Client: The target is a bacteriocin immunity protein from Intestinibaculum porci, or possibly one domain of it: MNRKKSVFSFLNQVLDDQSLNPQEYTVIKKCADEIEQGTDINRALLTLKATLSALSVKQELSPSGLSCLSEISRREPSTSVSSMWNFMMKKKKD

My starting design is an 86-residue minibinder: SSIIDELFGRKNFRRRIKRLAKIVKKFLKRFRKDSNDSGSSIISAIQRFLQSDEFRDLLDELIDSYPDRRDEIIAFIVEQVIQLIN

Predicted complex (target, then binder):
Amino acid sequence: MNRKKSVFSFLNQVLDDQSLNPQEYTVIKKCADEIEQGTDINRALLTLKATLSALSVKQELSPSGLSCLSEISRREPSTSVSSMWNFMMKKKKD
Amino acid sequence: SSIIDELFGRKNFRRRIKRLAKIVKKFLKRFRKDSNDSGSSIISAIQRFLQSDEFRDLLDELIDSYPDRRDEIIAFIVEQVIQLIN
């Protein structure tokens, strides 16, 4: 299954989850629709991650919404400067 | 991204991120010792950390120092915390 189809399938599985609140459903559905319509996957996922992250820090993200954000972050990690963060978090030898 | 790269070039940003890294490490150490187990425990742990006063105070300091980069900072921090706890 190619990347586009895999991401689209995952988002549709999340949308079948009865535990999403209406706000979460709306932003996830918008992302899935954008990908189906040909929007660049990286751009669509960046927007979704940013929106869900903002909900999380406002304490408006349900456990199901956070699970979606967590799985997307695992499957499609941001590539950039996280290496500096990873270096700061690097485990020292005991 | 180049925005986060630019921020890591700033001494005050690195200082605050270092403080945040210490808080995340402390939380992870405690979480793994408490070992209640399971995947639902992991999501609950992420929520508890993101809702904690200690995290929120540091996040507020960061976004107040760089208000034109608020959305980028929030997205970066939340993703890194999630990936470290997962």

How does it sit?

Consultant: Every structure and binding outcome here comes from prediction, not from experiment. The binder's helices 1 and 2 cover the target's hydrophobic V81, M84, W85, M88 and M89. Helix 3 lies against the target's P63, L66 and S67, and helix 4 reaches V57. Helix 5 runs across the target's A50, S53, L69 and S70, with binder E79 forming a salt bridge to K49. This design is the template, the best so far, against which a variant is judged.

Client: Binder Q47, in helix 3, touches the target's L66 and hydrogen-bonds to the L61 backbone. What does Q47W do?

Consultant: It is predicted to weaken binding greatly. Tryptophan keeps both contacts and adds target P63, while binder I4 and F76 lose target V81. The bulky ring may shift the binder, though the contacts don't establish that.

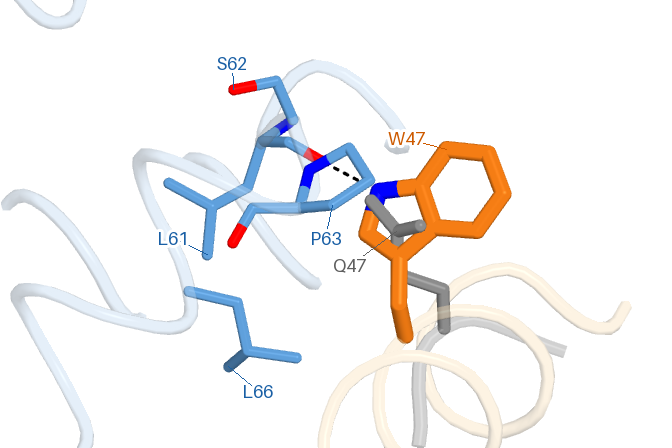
Q47W near target L61, P63 and L66, with the old side chain gray, the new one orange and target residues blue. These views use one predicted model apiece and draw its polar contacts as dashes; the text follows the consensus of the predictions, so the two can differ.

Client: What about S1I, L59Y and F76L? Binder S1 grazes target V81, L59 meets V57, and F76 lies against V81 and W85.

Consultant: Predicted affinity decreases sharply. I1 brushes target S80, Y59 keeps V57, and L76 trades W85 for M84. Losing an aromatic partner for W85 may hurt, but no mutation can be singled out.

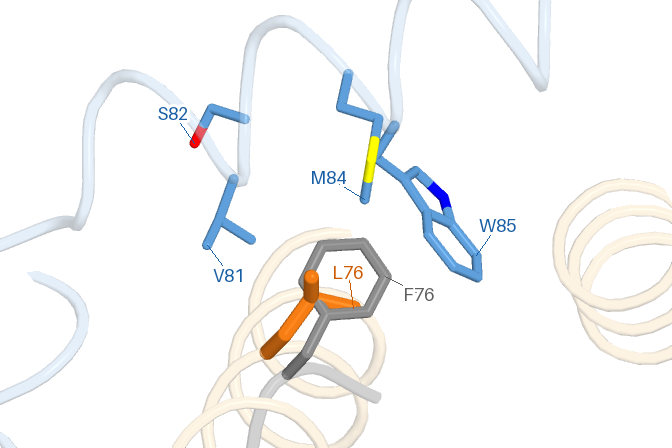
F76L beside target V81, M84 and W85.

Client: And S1Q, D5E and N86A? Binder S1 and D5 only skim target V81, while N86 hydrogen-bonds to S70.

Consultant: Predicted binding is essentially unchanged, so the template stays. Q1 and E5 remain marginal, near target S80, and A86 gives up the hydrogen bond. The binder's ends seem to contribute little here.

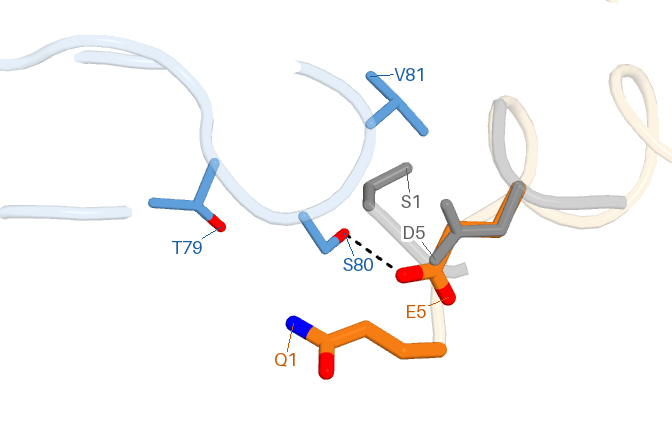
S1Q and D5E near target T79, S80 and V81, with the old binder overlaid on the new pose.

Client: Suppose S1Q comes with A75K and E79T. In helix 5, A75 touches target A50, while E79 pairs with K49, touches S73 and hydrogen-bonds to the side chain and backbone of S78.

Consultant: That variant is predicted to bind far more weakly. Q1 hydrogen-bonds to target S80 and K75 reaches L46, K49 and A50, but T79 merely touches K49. Removing the acid and adding a positive charge beside that lysine could both be costly.

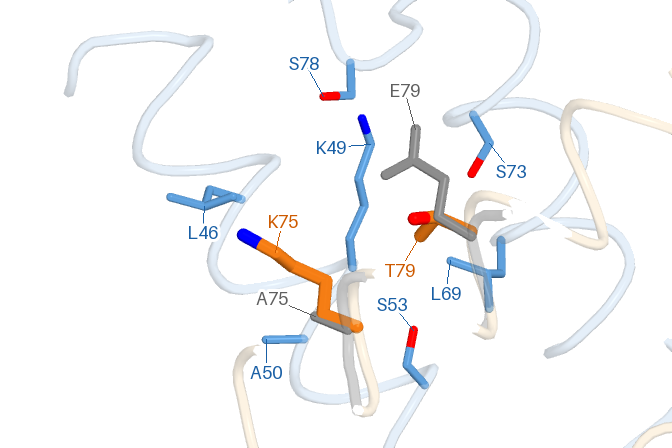
E79T and A75K near target L46, K49, A50 and S78.

Client: How about S1D, A75I and I82V? Binder S1 is at the fringe near target V81, A75 faces A50, and I82 rests on L69 and S70.

Consultant: The combination is predicted to diminish binding substantially. D1 has no stable contact, I75 reaches only A50, and V82 loses L69. Shortening residue 82 may leave a hydrophobic gap, and a beta-branched residue may suit helix position 75 poorly.

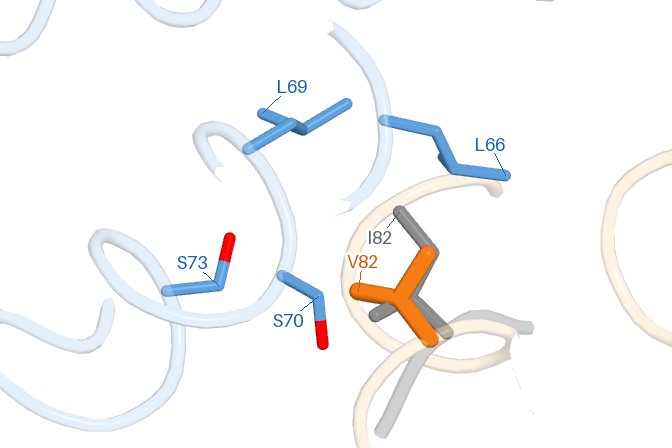
I82V beside target L69 and S70.

Client: Binder L20, in helix 2, leans on target W85. What happens with L20V?

Consultant: Predicted affinity holds level. Valine makes no lasting target contact, but other binder residues also surround W85, which may make this one dispensable. Binder I4 and F76 lose target V81 here too, so that loss alone probably doesn't explain the earlier declines.

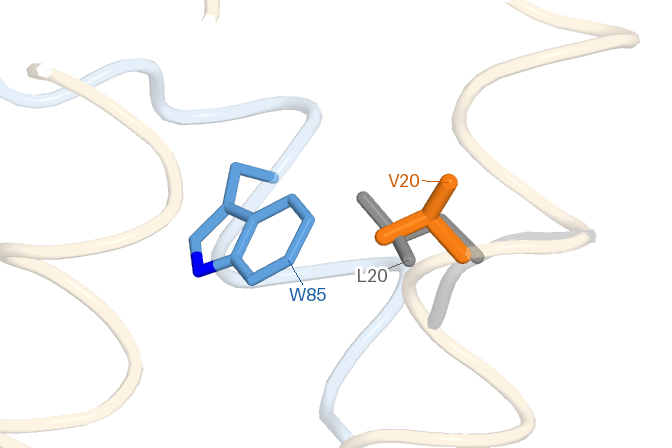
L20V next to target W85.

Client: Q83, in the binder's helix 5, hydrogen-bonds to the backbone of target S73. What of Q83K?

Consultant: It is predicted to weaken binding. Lysine drops that bond and only brushes target V81, and binder E79 loses its bond to the S78 side chain. The neutral amide seems to fit this polar network better.

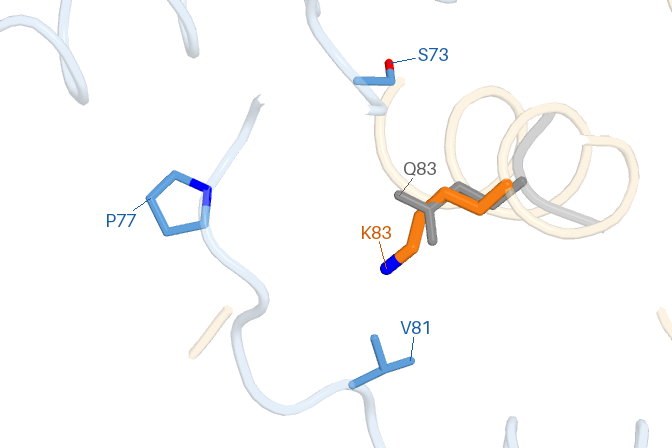
Q83K near target S73, P77 and V81.

Client: What about E79R, at the binder glutamate that engages target K49, S73 and S78?

Consultant: Predicted affinity decreases drastically, and the binder has no reliable placement from which to read contacts. Arginine would put a positive charge against K49, probably turning attraction into repulsion.

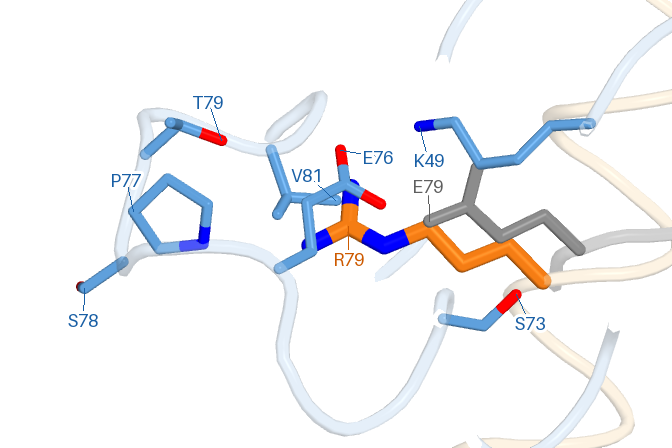
E79R near target K49, S73 and S78.

Client: Take F8L, V24A and I74L. Binder F8 covers target M84 and M88, V24 touches M89, and I74 meets S53 and V57.

Consultant: There is no appreciable change in predicted binding. L8 and A24 lose their methionine contacts, and L74 swaps target V57 for A54. New contacts elsewhere, including binder I17 with target M84, may compensate.

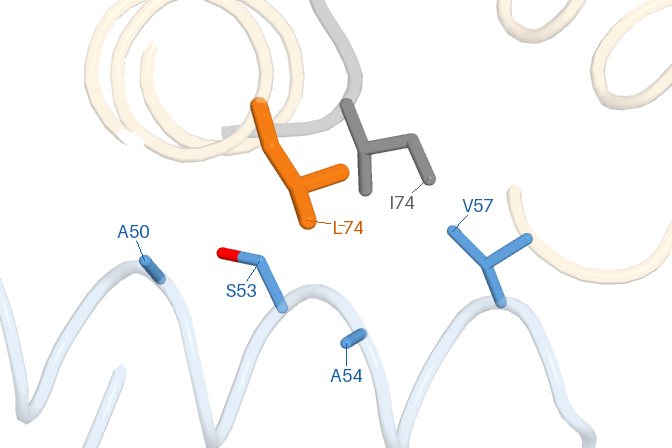
I74L among target S53, A54 and V57.

Client: In helix 3, binder I43 sits against target P63, L66 and S67. How does I43V fare?

Consultant: It is predicted to boost binding and becomes the template. Valine keeps L66 and S67 but lets go of P63. One less carbon may let the helix settle more comfortably, although the contacts show no obvious gain.

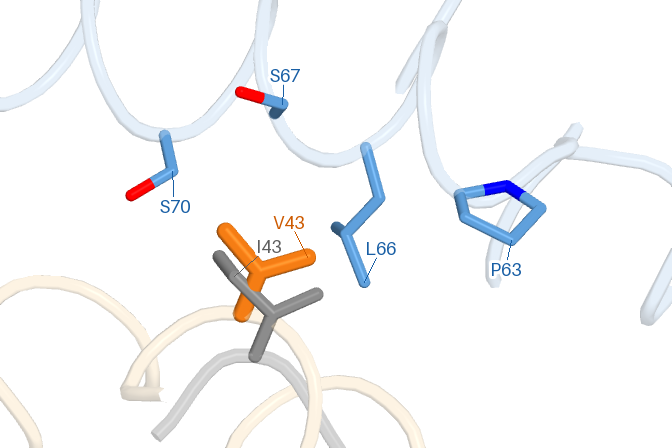
I43V beside target P63, L66 and S67.

Client: On this template, binder E79 still holds target K49 and S78. What does E79A do?

Consultant: It is predicted to diminish binding severely, leaving the binder's position uncertain. Alanine brings neither bulk nor repulsion, so the missing salt bridge and hydrogen bonds are the likely cause.

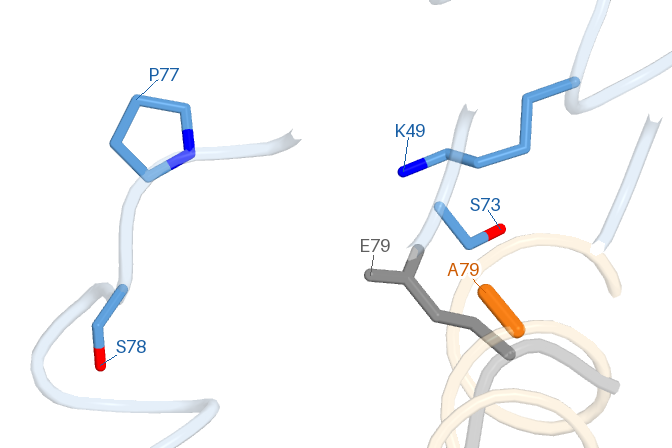
E79A near target K49 and S78.

Client: And A21M? That helix 2 alanine now touches target W85 and M89.

Consultant: This variant is predicted to bind much more weakly. Methionine contacts target M88 and M89 but leaves W85. A small residue probably lets helix 2 lie close to the tryptophan, and a long one displaces it.

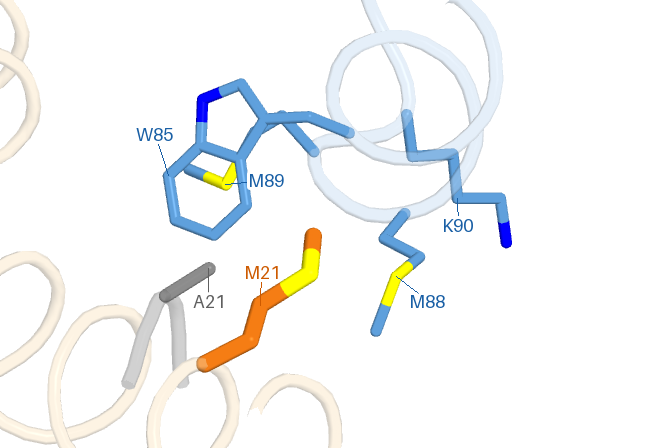
A21M among target W85, M88 and M89.

Client: What about A75L, V78H and N86M? Binder A75 touches target A50, V78 touches S53, and N86 now just grazes S70 and R74.

Consultant: Together they are predicted to strengthen binding, and all three join I43V in the template. L75 spans target L46, K49 and A50. H78 keeps S53 and hydrogen-bonds to S56, and M86 lies along S70 and R74. Broader nonpolar contact and a polar partner for serine plausibly help, but the credit can't be divided.

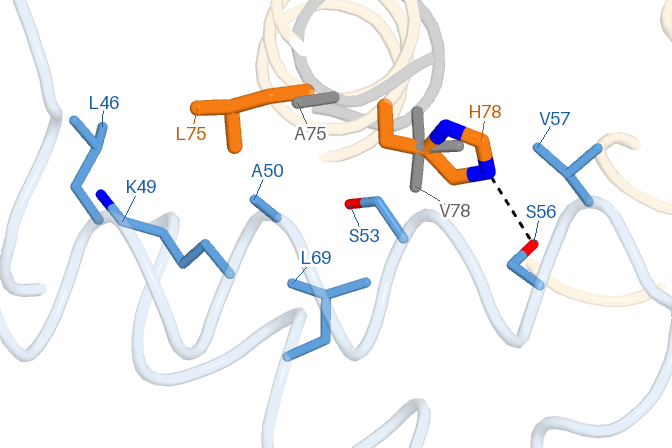
V78H and A75L near target L46, K49, A50, S53 and S56.

Client: Consider K18R, S40L and Q47W. Binder K18 rests on target M88, loop residue S40 has no regular contact, and Q47 touches L66.

Consultant: Predicted affinity decreases. R18 keeps M88, L40 finds no partner, and W47 again adds target P63. Tryptophan is the main suspect, given its earlier result alone.

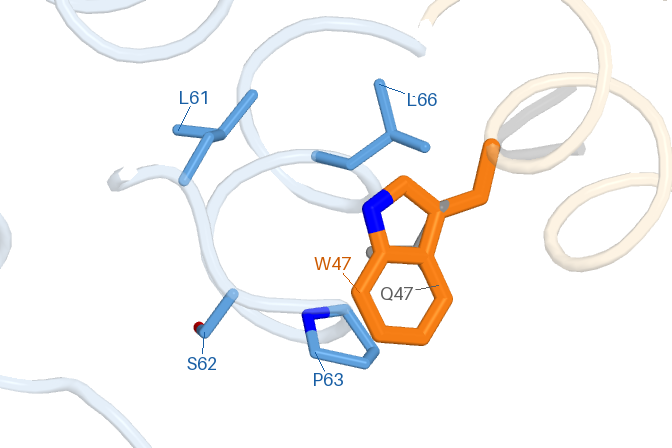
Q47W beside target P63 and L66.

Client: And Q47I, R56Q and E79Q? Binder Q47 meets target L66, R56 touches Q59 and hydrogen-bonds to the V57 backbone, and E79 engages K49, P77 and S78.

Consultant: They are predicted to weaken binding dramatically, with no dependable docked structure. Glutamine resembles glutamate in shape but lacks its charge. That fits the other substitutions at 79, though the two accompanying mutations may contribute.

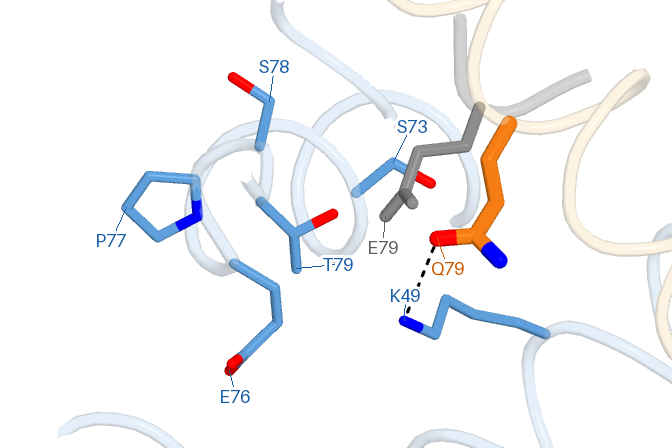
E79Q near target K49, P77 and S78.

Client: S65, in the binder's helix 4, makes no consistent target contact. What does S65A do?

Consultant: Predicted binding stays about the same. Alanine suits helices, but it doesn't reach the target either.

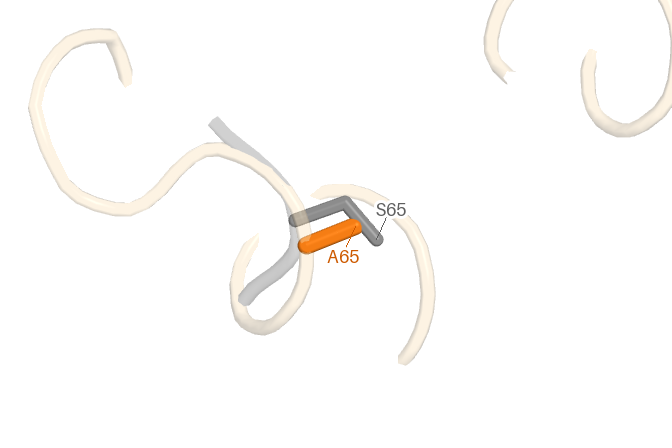
S65A, with no target residue close enough to draw.

Client: What about K18R alone, where the binder's lysine lies on target M88?

Consultant: It is predicted to bind about as tightly as the template. Arginine offers M88 a similar aliphatic stem. This points to Q47W or S40L as the cause of that earlier decline.

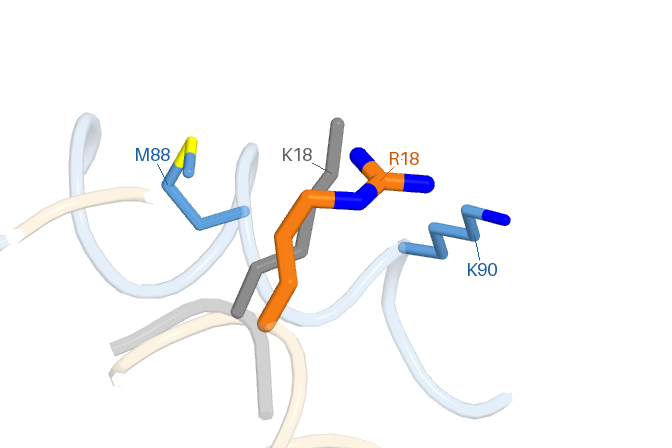
K18R near target M88 and K90.

Client: How do V24A, L75Y and F76I fare? Binder V24 now has no stable contact, L75 covers target L46, K49 and A50, and F76 touches V81.

Consultant: Predicted affinity decreases steeply. A24 stays clear of the target, Y75 loses K49, and I76 keeps V81. Binder K25 and L84 lose target M89, and L84 also loses W85. V24A was tolerated in another combination, so the helix 5 mutations more likely disturb the fit.

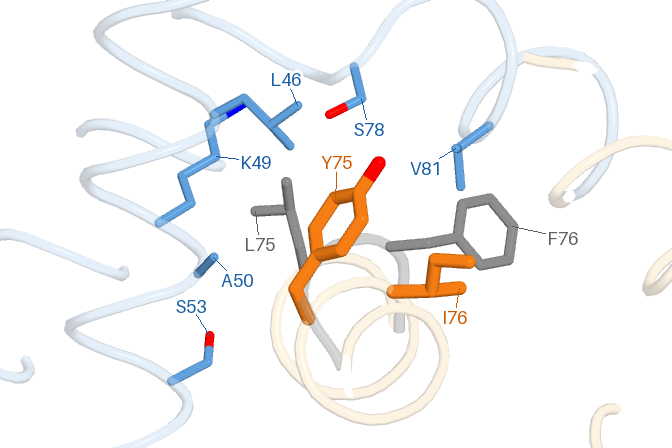
L75Y and F76I near target L46, K49, A50 and V81.

Client: Binder K25, in helix 2, lies against target M89. What about K25R?

Consultant: Predicted binding hardly moves, so it isn't kept. Arginine retains M89 and hydrogen-bonds to the target's M88 backbone, while binder E79 loses its bond to the S78 side chain. The two effects may cancel.

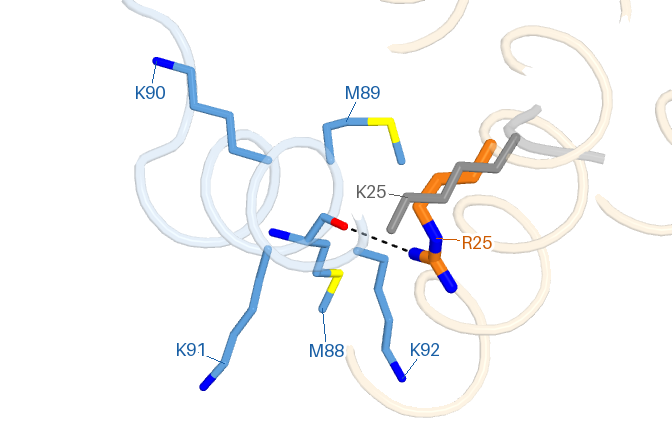
K25R near target M88 and M89.

Client: Which design is best overall?

Consultant: The one carrying I43V, A75L, V78H and N86M, which has a confidently modelled interface and is predicted to bind far more tightly than the start: SSIIDELFGRKNFRRRIKRLAKIVKKFLKRFRKDSNDSGSSIVSAIQRFLQSDEFRDLLDELIDSYPDRRDEIILFIHEQVIQLIM

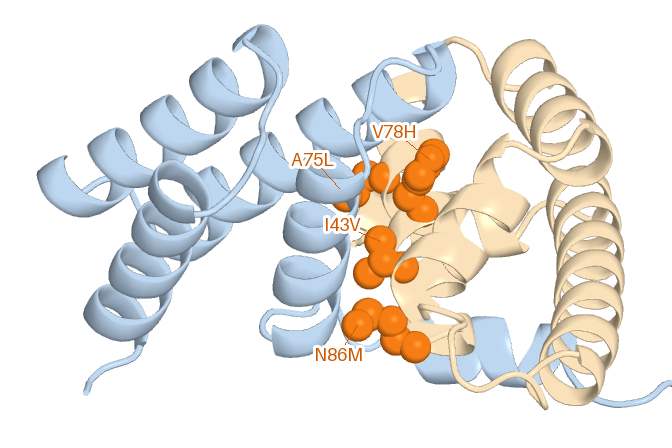
The final complex, with the target pale blue, the binder pale orange and the mutated side chains as orange spheres.

Client: So what does this target want from a binder?

Consultant: The predictions favor a close-fitting helix 5 with glutamate at 79, facing target K49 and S78. Every variant replacing it is predicted to bind far more weakly. Nearby, they favor glutamine at 83 for the target's S73 backbone and, as a set, leucine at 75, histidine at 78 and methionine at 86. F76 and I82 are worth keeping against target V81 and L69, though they were only changed in combinations.

Elsewhere, the predictions favor compact side chains: valine at 43 against target L66, and alanine at 21 beside the W85 and M89 patch. Binder positions 18, 20, 25 and 65 tolerate conservative swaps. Avoid methionine at 21, tryptophan at 47 and positive charge at 79 or 83. Reaching more target residues does not by itself improve predicted binding.